Biochemist: The site on this DUF3299 domain-containing protein mixes aromatic rings with an acidic side chain, histidines and a proline-rich loop. How does a 74-residue minibinder cover the greasy parts while satisfying the polar ones?

The target is: MGKVRIKRSLLASALLLGLWGGSAQAEPFIVTWGELRADRPSSCSALLENYLTQPKCTQQAASARLLSRQYEKCAPGSADLDGKTVRIAGYAHPLEFQFKDVKEFLLIPPLRRDCTHPPPPLPDQVISVQFPNGMDVNADPVWVTGVLRRERAKTHLATANYTLQATSVTQATIPEVSLTN

The starting binder, our first parent sequence, is: MTREEFLAIVRALKRDLERFVRETGLMPGDLATVREIERLVANPRITPAQAKQARRDLSAIHLRQFLYKEELRQ

Predicted starting complex, target first:
């Protein structure tokens, strides 16, 4: 029972402080991967539906590098979350197969589709994390806290349309990451 | 990271991927690639550029295995 309950008073306090002309004491708030994908254009609905629902992660979607550029335009990320201090759970993937003292990694959600040839995640479901303190990476999910930016980061693993300057990385549980997916 | 440390984590990935291929039939081409990388990293004449490319290729294989494991879990 991994209920991630940021005290409701903290959320209320953040709102009250916002009324006093500033966000100088804004608390981090939990965001979901659903919120990160909320700004997909309605003009992309048919393209995304075809990509995401063909019998769960079709071979066509997984193999189409040229088509991935079209899908990248359909996953721009949320402007409303740009510059916000957030807390989000996912799985850390180092860029260069190094698992000790990792200071840069991609954060991705659990996969919501069942397919045998998964495509790369769409860019609004990838966060490029900078964590200067460093962490040791394992297979467990993590909570990442920091300032989120809507900003493109291209890597050899995936294109991210979010970056995050992390101040904290702590262990999460599988139920926690599932609830925020 | 030293070459010896790098070789150790390549061998750990190789063992995990061997088990994964045996159990699922998935990623046999990636296993072949990891075996080639193991041989390259075991050679003390490996260049820094070769080592960097090997690290990038292994990170992609590791992510692909994660994505397959997530698919099979559901």

Structural biologist: It approaches mainly with its third helix, helped by its first. All the structures and binding effects here are computed estimates, not measurements.

Biochemist: Describe how the binder variant with Leu63Thr and Glu70Leu compares with the parent sequence.

Structural biologist: In helix 3, Leu63 rests against target His93 and Leu157, while Glu70 grazes target Tyr91, Pro110 and Leu111. Predicted binding is far weaker. No reliable pose emerges; lost hydrophobic contact at 63 may contribute, but the mutations cannot be separated.

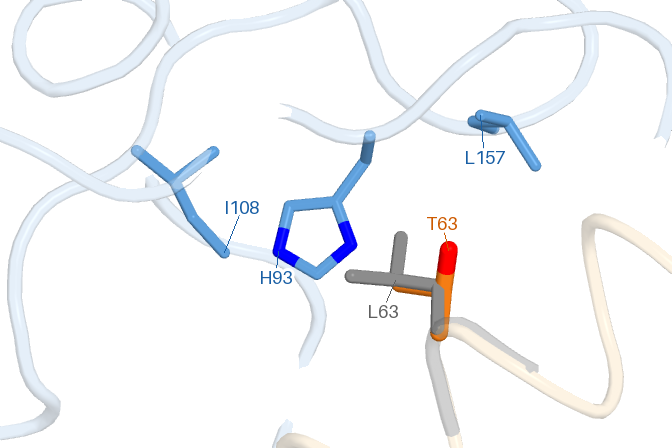
Leu63Thr overlaid on the parent's pose, with the old side chain gray, the new one orange, and target His93, Ile108 and Leu157 blue. In every panel, a dashed line is a polar contact in that particular model; the text follows the consensus of the predictions, so the two can differ.

Biochemist: Is Leu63Ala alone expected to be better or worse at binding?

Structural biologist: It shortens that same leucine, and is predicted to be worse. Its placement is uncertain, but a methyl group probably cannot span target His93 and Leu157.

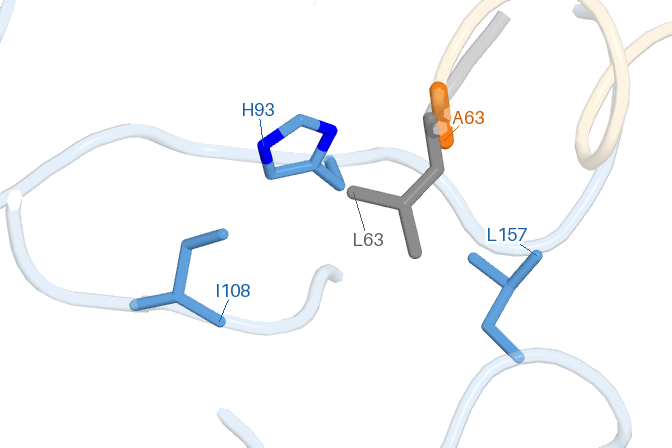
Leu63Ala beside target His93, Ile108 and Leu157.

Biochemist: Predict the consequence of Arg55Phe for target engagement.

Structural biologist: Arg55, in helix 3, lies against target Glu96 and forms a salt bridge with it. Expect much weaker engagement. The new contacts are unclear, but phenylalanine cannot pair with a carboxylate, which likely matters.

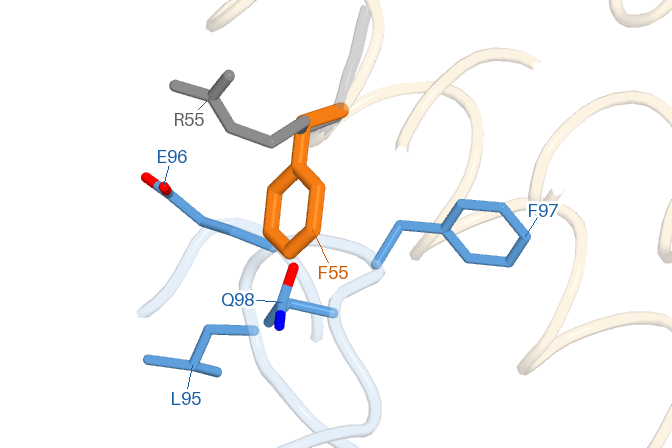
Arg55Phe overlaid on the parent's pose, near target Glu96 and Phe97.

Biochemist: Is the variant with Leu58Phe and Glu71Leu predicted to bind more tightly or more loosely?

Structural biologist: Both are in helix 3. Leu58 touches target Phe97; Glu71 lies along target Leu111 and Arg113 through Cys115, hydrogen bonding to the backbone. The prediction is looser binding, with no settled pose. Crowding at 58 or lost hydrogen bonds at 71 could be responsible.

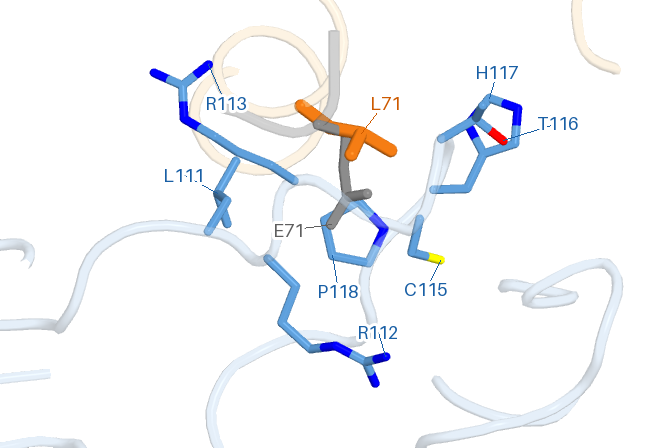
Glu71Leu beside target Leu111, Arg113 and Cys115.

Biochemist: Is Ala60Leu worth making?

Structural biologist: Ala60, in helix 3, only brushes target Leu157. Probably not, as binding is predicted to fall. There is no dependable structure to explain why, though leucine may lack room.

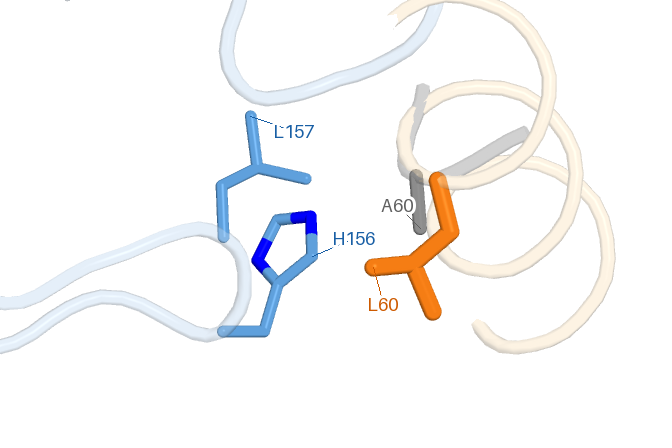
Ala60Leu beside target His156 and Leu157.

Biochemist: If Ser59Thr were the only difference, would predicted binding remain the same?

Structural biologist: Ser59, in helix 3, touches target Glu96 and hydrogen bonds to the target's His156 and Leu95 backbone. No, predicted binding drops sharply. The pose is unresolved, but since threonine keeps a hydroxyl, I suspect its extra methyl fits poorly.

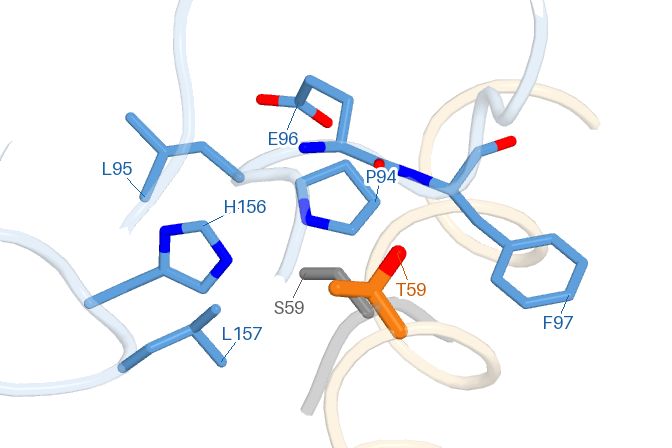
Ser59Thr among target Leu95, Glu96 and His156.

Biochemist: How does the variant with Phe6Trp and Arg56Ser compare?

Structural biologist: Phe6, in helix 1, skims target Phe97. Arg56, in helix 3, leans on target His156 and hydrogen bonds to it through both backbone and side chain. Modelled binding is weaker, without a clear pose. Serine may be too short to replace arginine, although the tryptophan could also matter.

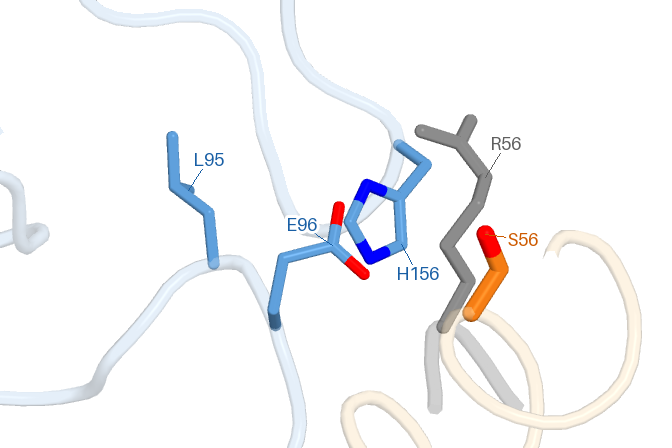
Arg56Ser near target Leu95, Glu96 and His156.

Biochemist: Is Arg56Ala by itself better or worse?

Structural biologist: It removes the long side chain lying on target His156, and is predicted to be far worse. No trustworthy arrangement emerges. Alanine could still offer the backbone hydrogen bond, so the arginine side chain itself seems important.

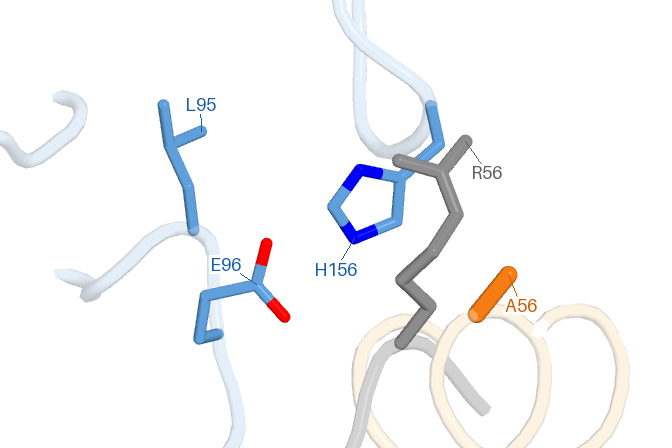
Arg56Ala near target Leu95, Glu96 and His156.

Biochemist: What do you predict for Gln74Asn?

Structural biologist: Gln74, the binder's last residue, hydrogen bonds to the backbone of target Leu111. Probably no change in predicted engagement, so the parent sequence stays. Asparagine touches target Arg112 instead, suggesting an adaptable tail.

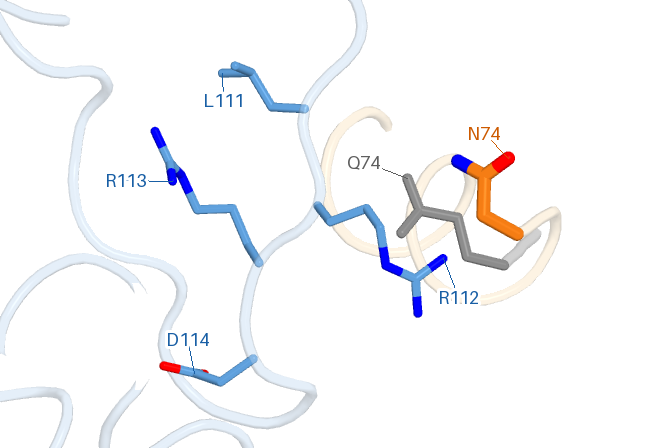
Gln74Asn beside target Leu111, Arg112 and Arg113.

Biochemist: Is the prediction tighter or looser with Arg56His and Leu67Phe?

Structural biologist: Arg56 holds target His156, and Leu67, further along helix 3, meets target Pro118. Binding is computed to be much looser, and the pose is doubtful. That fits the other replacements of Arg56, but the effect of Leu67Phe is not isolated.

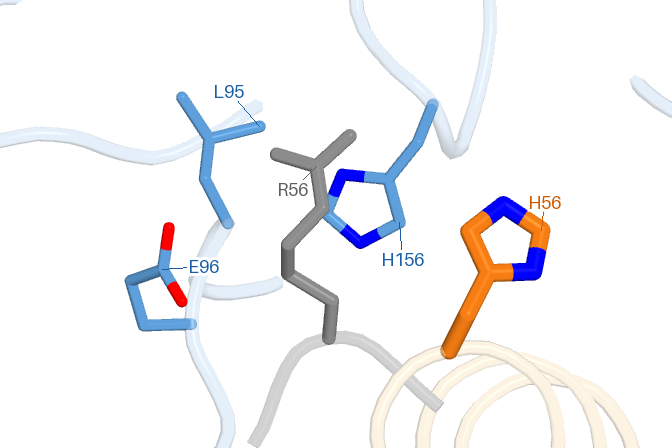
Arg56His near target Leu95, Glu96 and His156.

Biochemist: What about Leu13Phe? Worth it?

Structural biologist: Leu13, in helix 1, sits against target Phe97. Probably, yes: a gain is predicted, and this becomes the parent sequence. Phe13 keeps the same partner, and its broader, aromatic surface may cover that ring better.

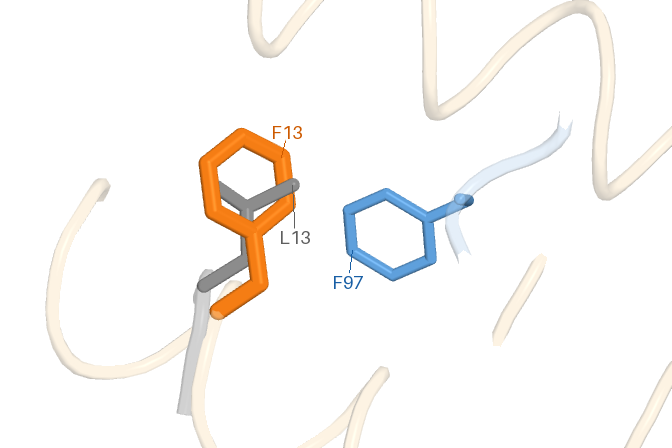
Leu13Phe beside target Phe97.

Biochemist: With Ser59Ala as the only difference from that parent, would modelled binding stay the same?

Structural biologist: Ser59 here hydrogen bonds to target Leu95 and His156 and touches Glu96 and Phe97. Yes, it is predicted to stay about the same, and the parent is retained. Ala59 keeps only the Glu96 contact, while binder Arg55 gains a backbone hydrogen bond to target Phe97. Given the threonine result, small size seems to matter more than the hydroxyl.

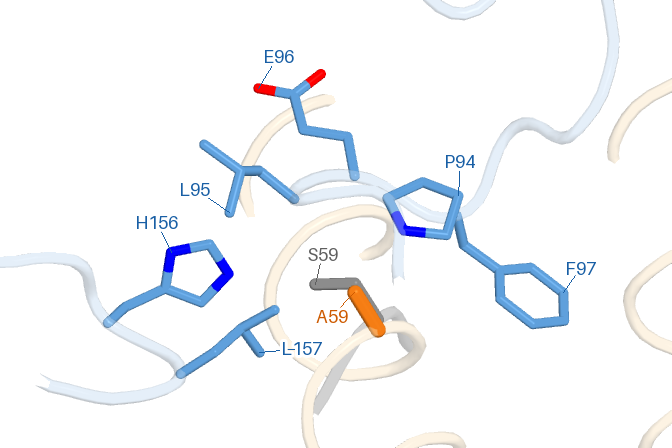
Ser59Ala among target Leu95, Glu96, Phe97 and His156.

Biochemist: Describe binding with Ile9Leu and Phe66Trp.

Structural biologist: Ile9, in helix 1, contacts target Phe97; Phe66, in helix 3, covers Tyr91, His93 and Ile108 on the target's strands. Predicted binding is far tighter, and both mutations enter the parent sequence. Leu9 only grazes Phe97 here, while Trp66 keeps the same partners. The larger indole plausibly fills that patch better, but neither mutation is tested alone.

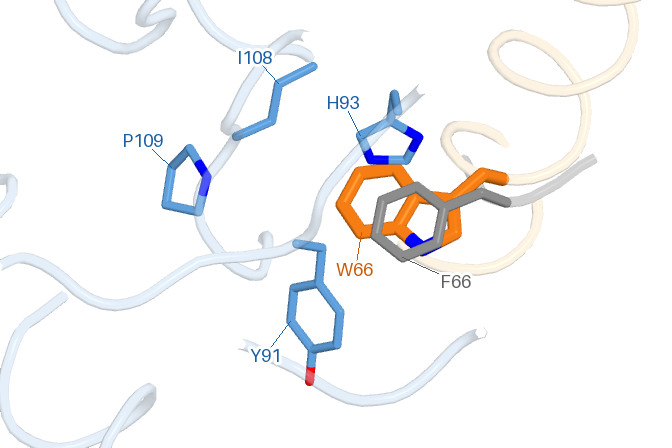
Phe66Trp beside target Tyr91, His93 and Ile108.

Biochemist: Is Met1His better or worse?

Structural biologist: Met1, at the binder's tip, touches target Gln98. The variant is predicted to be equivalent and is not kept. His1 finds no stable partner, and binder Arg55 trades its salt bridge for a hydrogen bond to the backbone of target Phe97. The methionine contact looks dispensable.

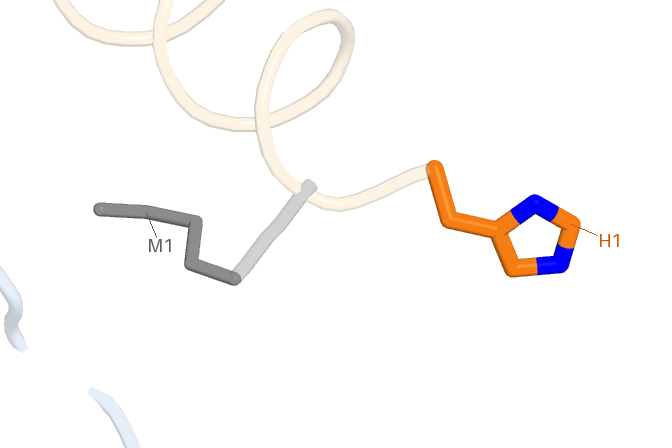
Met1His with the old binder overlaid on the new pose, and no target residue near enough to draw.

Biochemist: Predict the effect of Ser59His with Glu71Tyr.

Structural biologist: Ser59 still sits among target Leu95, Glu96 and His156, while Glu71 now just skims target Arg112 and Arg113. Expect far weaker engagement. The binder cannot be placed reliably; histidine probably crowds position 59, though tyrosine may contribute.

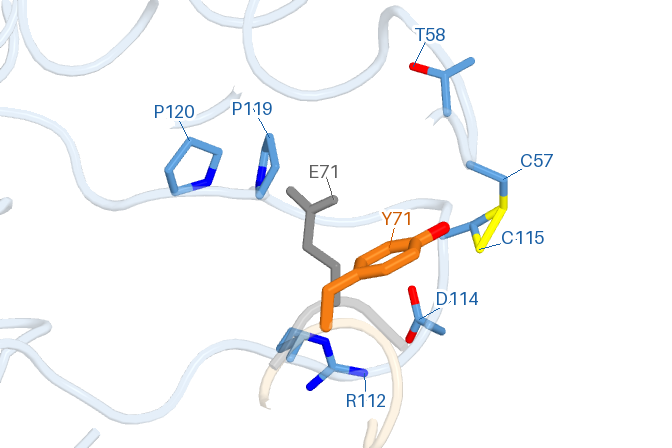
Glu71Tyr overlaid on the parent's pose, near target Arg112, Asp114 and Cys115.

Biochemist: Is the variant with Ser59Ala and Glu71Met expected to bind more tightly or more loosely?

Structural biologist: These replace the same hydrogen-bonded serine and lightly engaged glutamate. More tightly, by prediction, and both join the parent sequence. Ala59 touches target Glu96, Met71 settles against target Cys115, Thr116 and Pro118, and binder Tyr68 gains a hydrogen bond to target His117. Since Ser59Ala is neutral in an earlier parent, methionine is the likelier cause, perhaps by adding nonpolar contact and removing a negative charge near target Asp114.

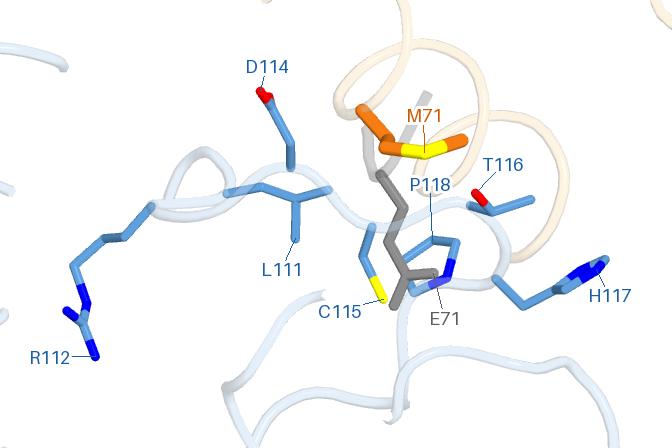
Glu71Met beside target Asp114, Cys115, Thr116 and Pro118.

Biochemist: Is Tyr68Glu worthwhile?

Structural biologist: Tyr68, in helix 3, lies on target His117 and Pro118 and hydrogen bonds to the histidine. Not for binding: no real change is expected, so tyrosine stays. Glu68 makes only glancing contact, while binder Met71 and Gln74 pick up target Arg113, which may compensate.

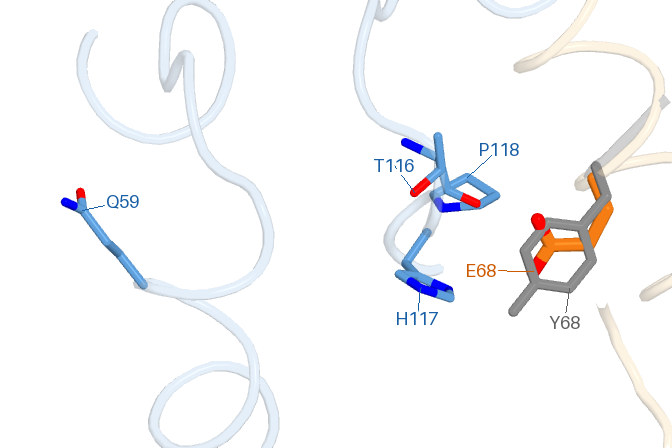
Tyr68Glu beside target Thr116, His117 and Pro118.

Biochemist: If Tyr68Glu and Met71Ala were the only differences, would computed binding remain the same?

Structural biologist: Between them, Tyr68 and Met71 cover the target loop from Cys115 to Pro118. Yes, predicted binding is about the same, and the parent stands. Glu68 hydrogen bonds to target His117, and Ala71 still reaches Pro118. Methionine's bulk thus seems unnecessary, and the earlier gain may owe more to losing glutamate at 71.

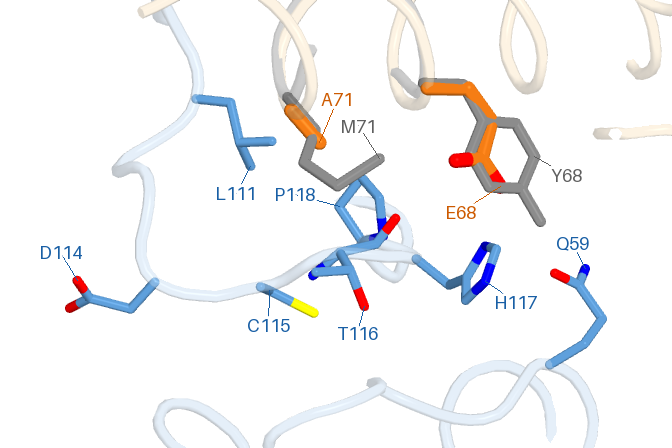
Tyr68Glu and Met71Ala beside target Cys115, Thr116, His117 and Pro118.

Biochemist: Which design ranks highest overall?

Structural biologist: The one carrying Ile9Leu, Leu13Phe, Ser59Ala, Phe66Trp and Glu71Met. It is predicted to bind far better than the start, with a confidently modelled interface.

Its sequence is: MTREEFLALVRAFKRDLERFVRETGLMPGDLATVREIERLVANPRITPAQAKQARRDLAAIHLRQWLYKEMLRQ

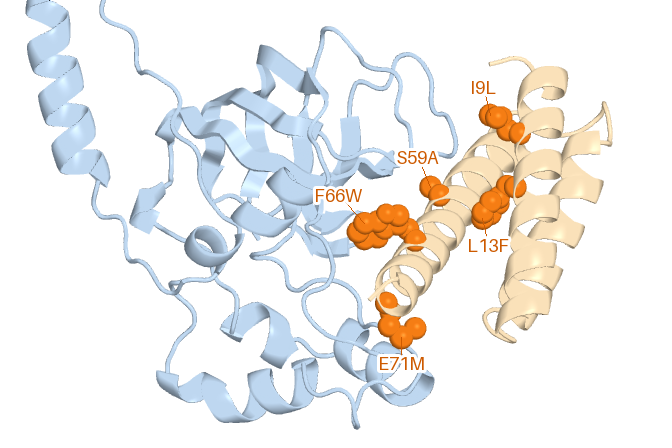
The final complex, with the target pale blue, the binder pale orange and side chains that differ from the start as orange spheres.

Biochemist: So what does this target want from a binder?

Structural biologist: The predictions favor hydrophobic cover on either side of a polar center. Target Phe97 takes binder Leu9, Leu58, His62 and preferably an aromatic ring at 13. The target's strands take leucine at 63 and a large aromatic at 66, with tryptophan favored in the company of Leu9. In the center, arginines at 55 and 56 serve target Glu96 and His156, and position 59 should be small, either serine or alanine.

At binder position 71, methionine appears suitable, as does alanine alongside Glu68; leucine and tyrosine occur only in paired mutations with weaker predicted binding. Positions 1, 68 and 74 tolerate the changes tried. The predictions argue against replacing either arginine, shortening Leu63, or adding bulk at 59 or 60.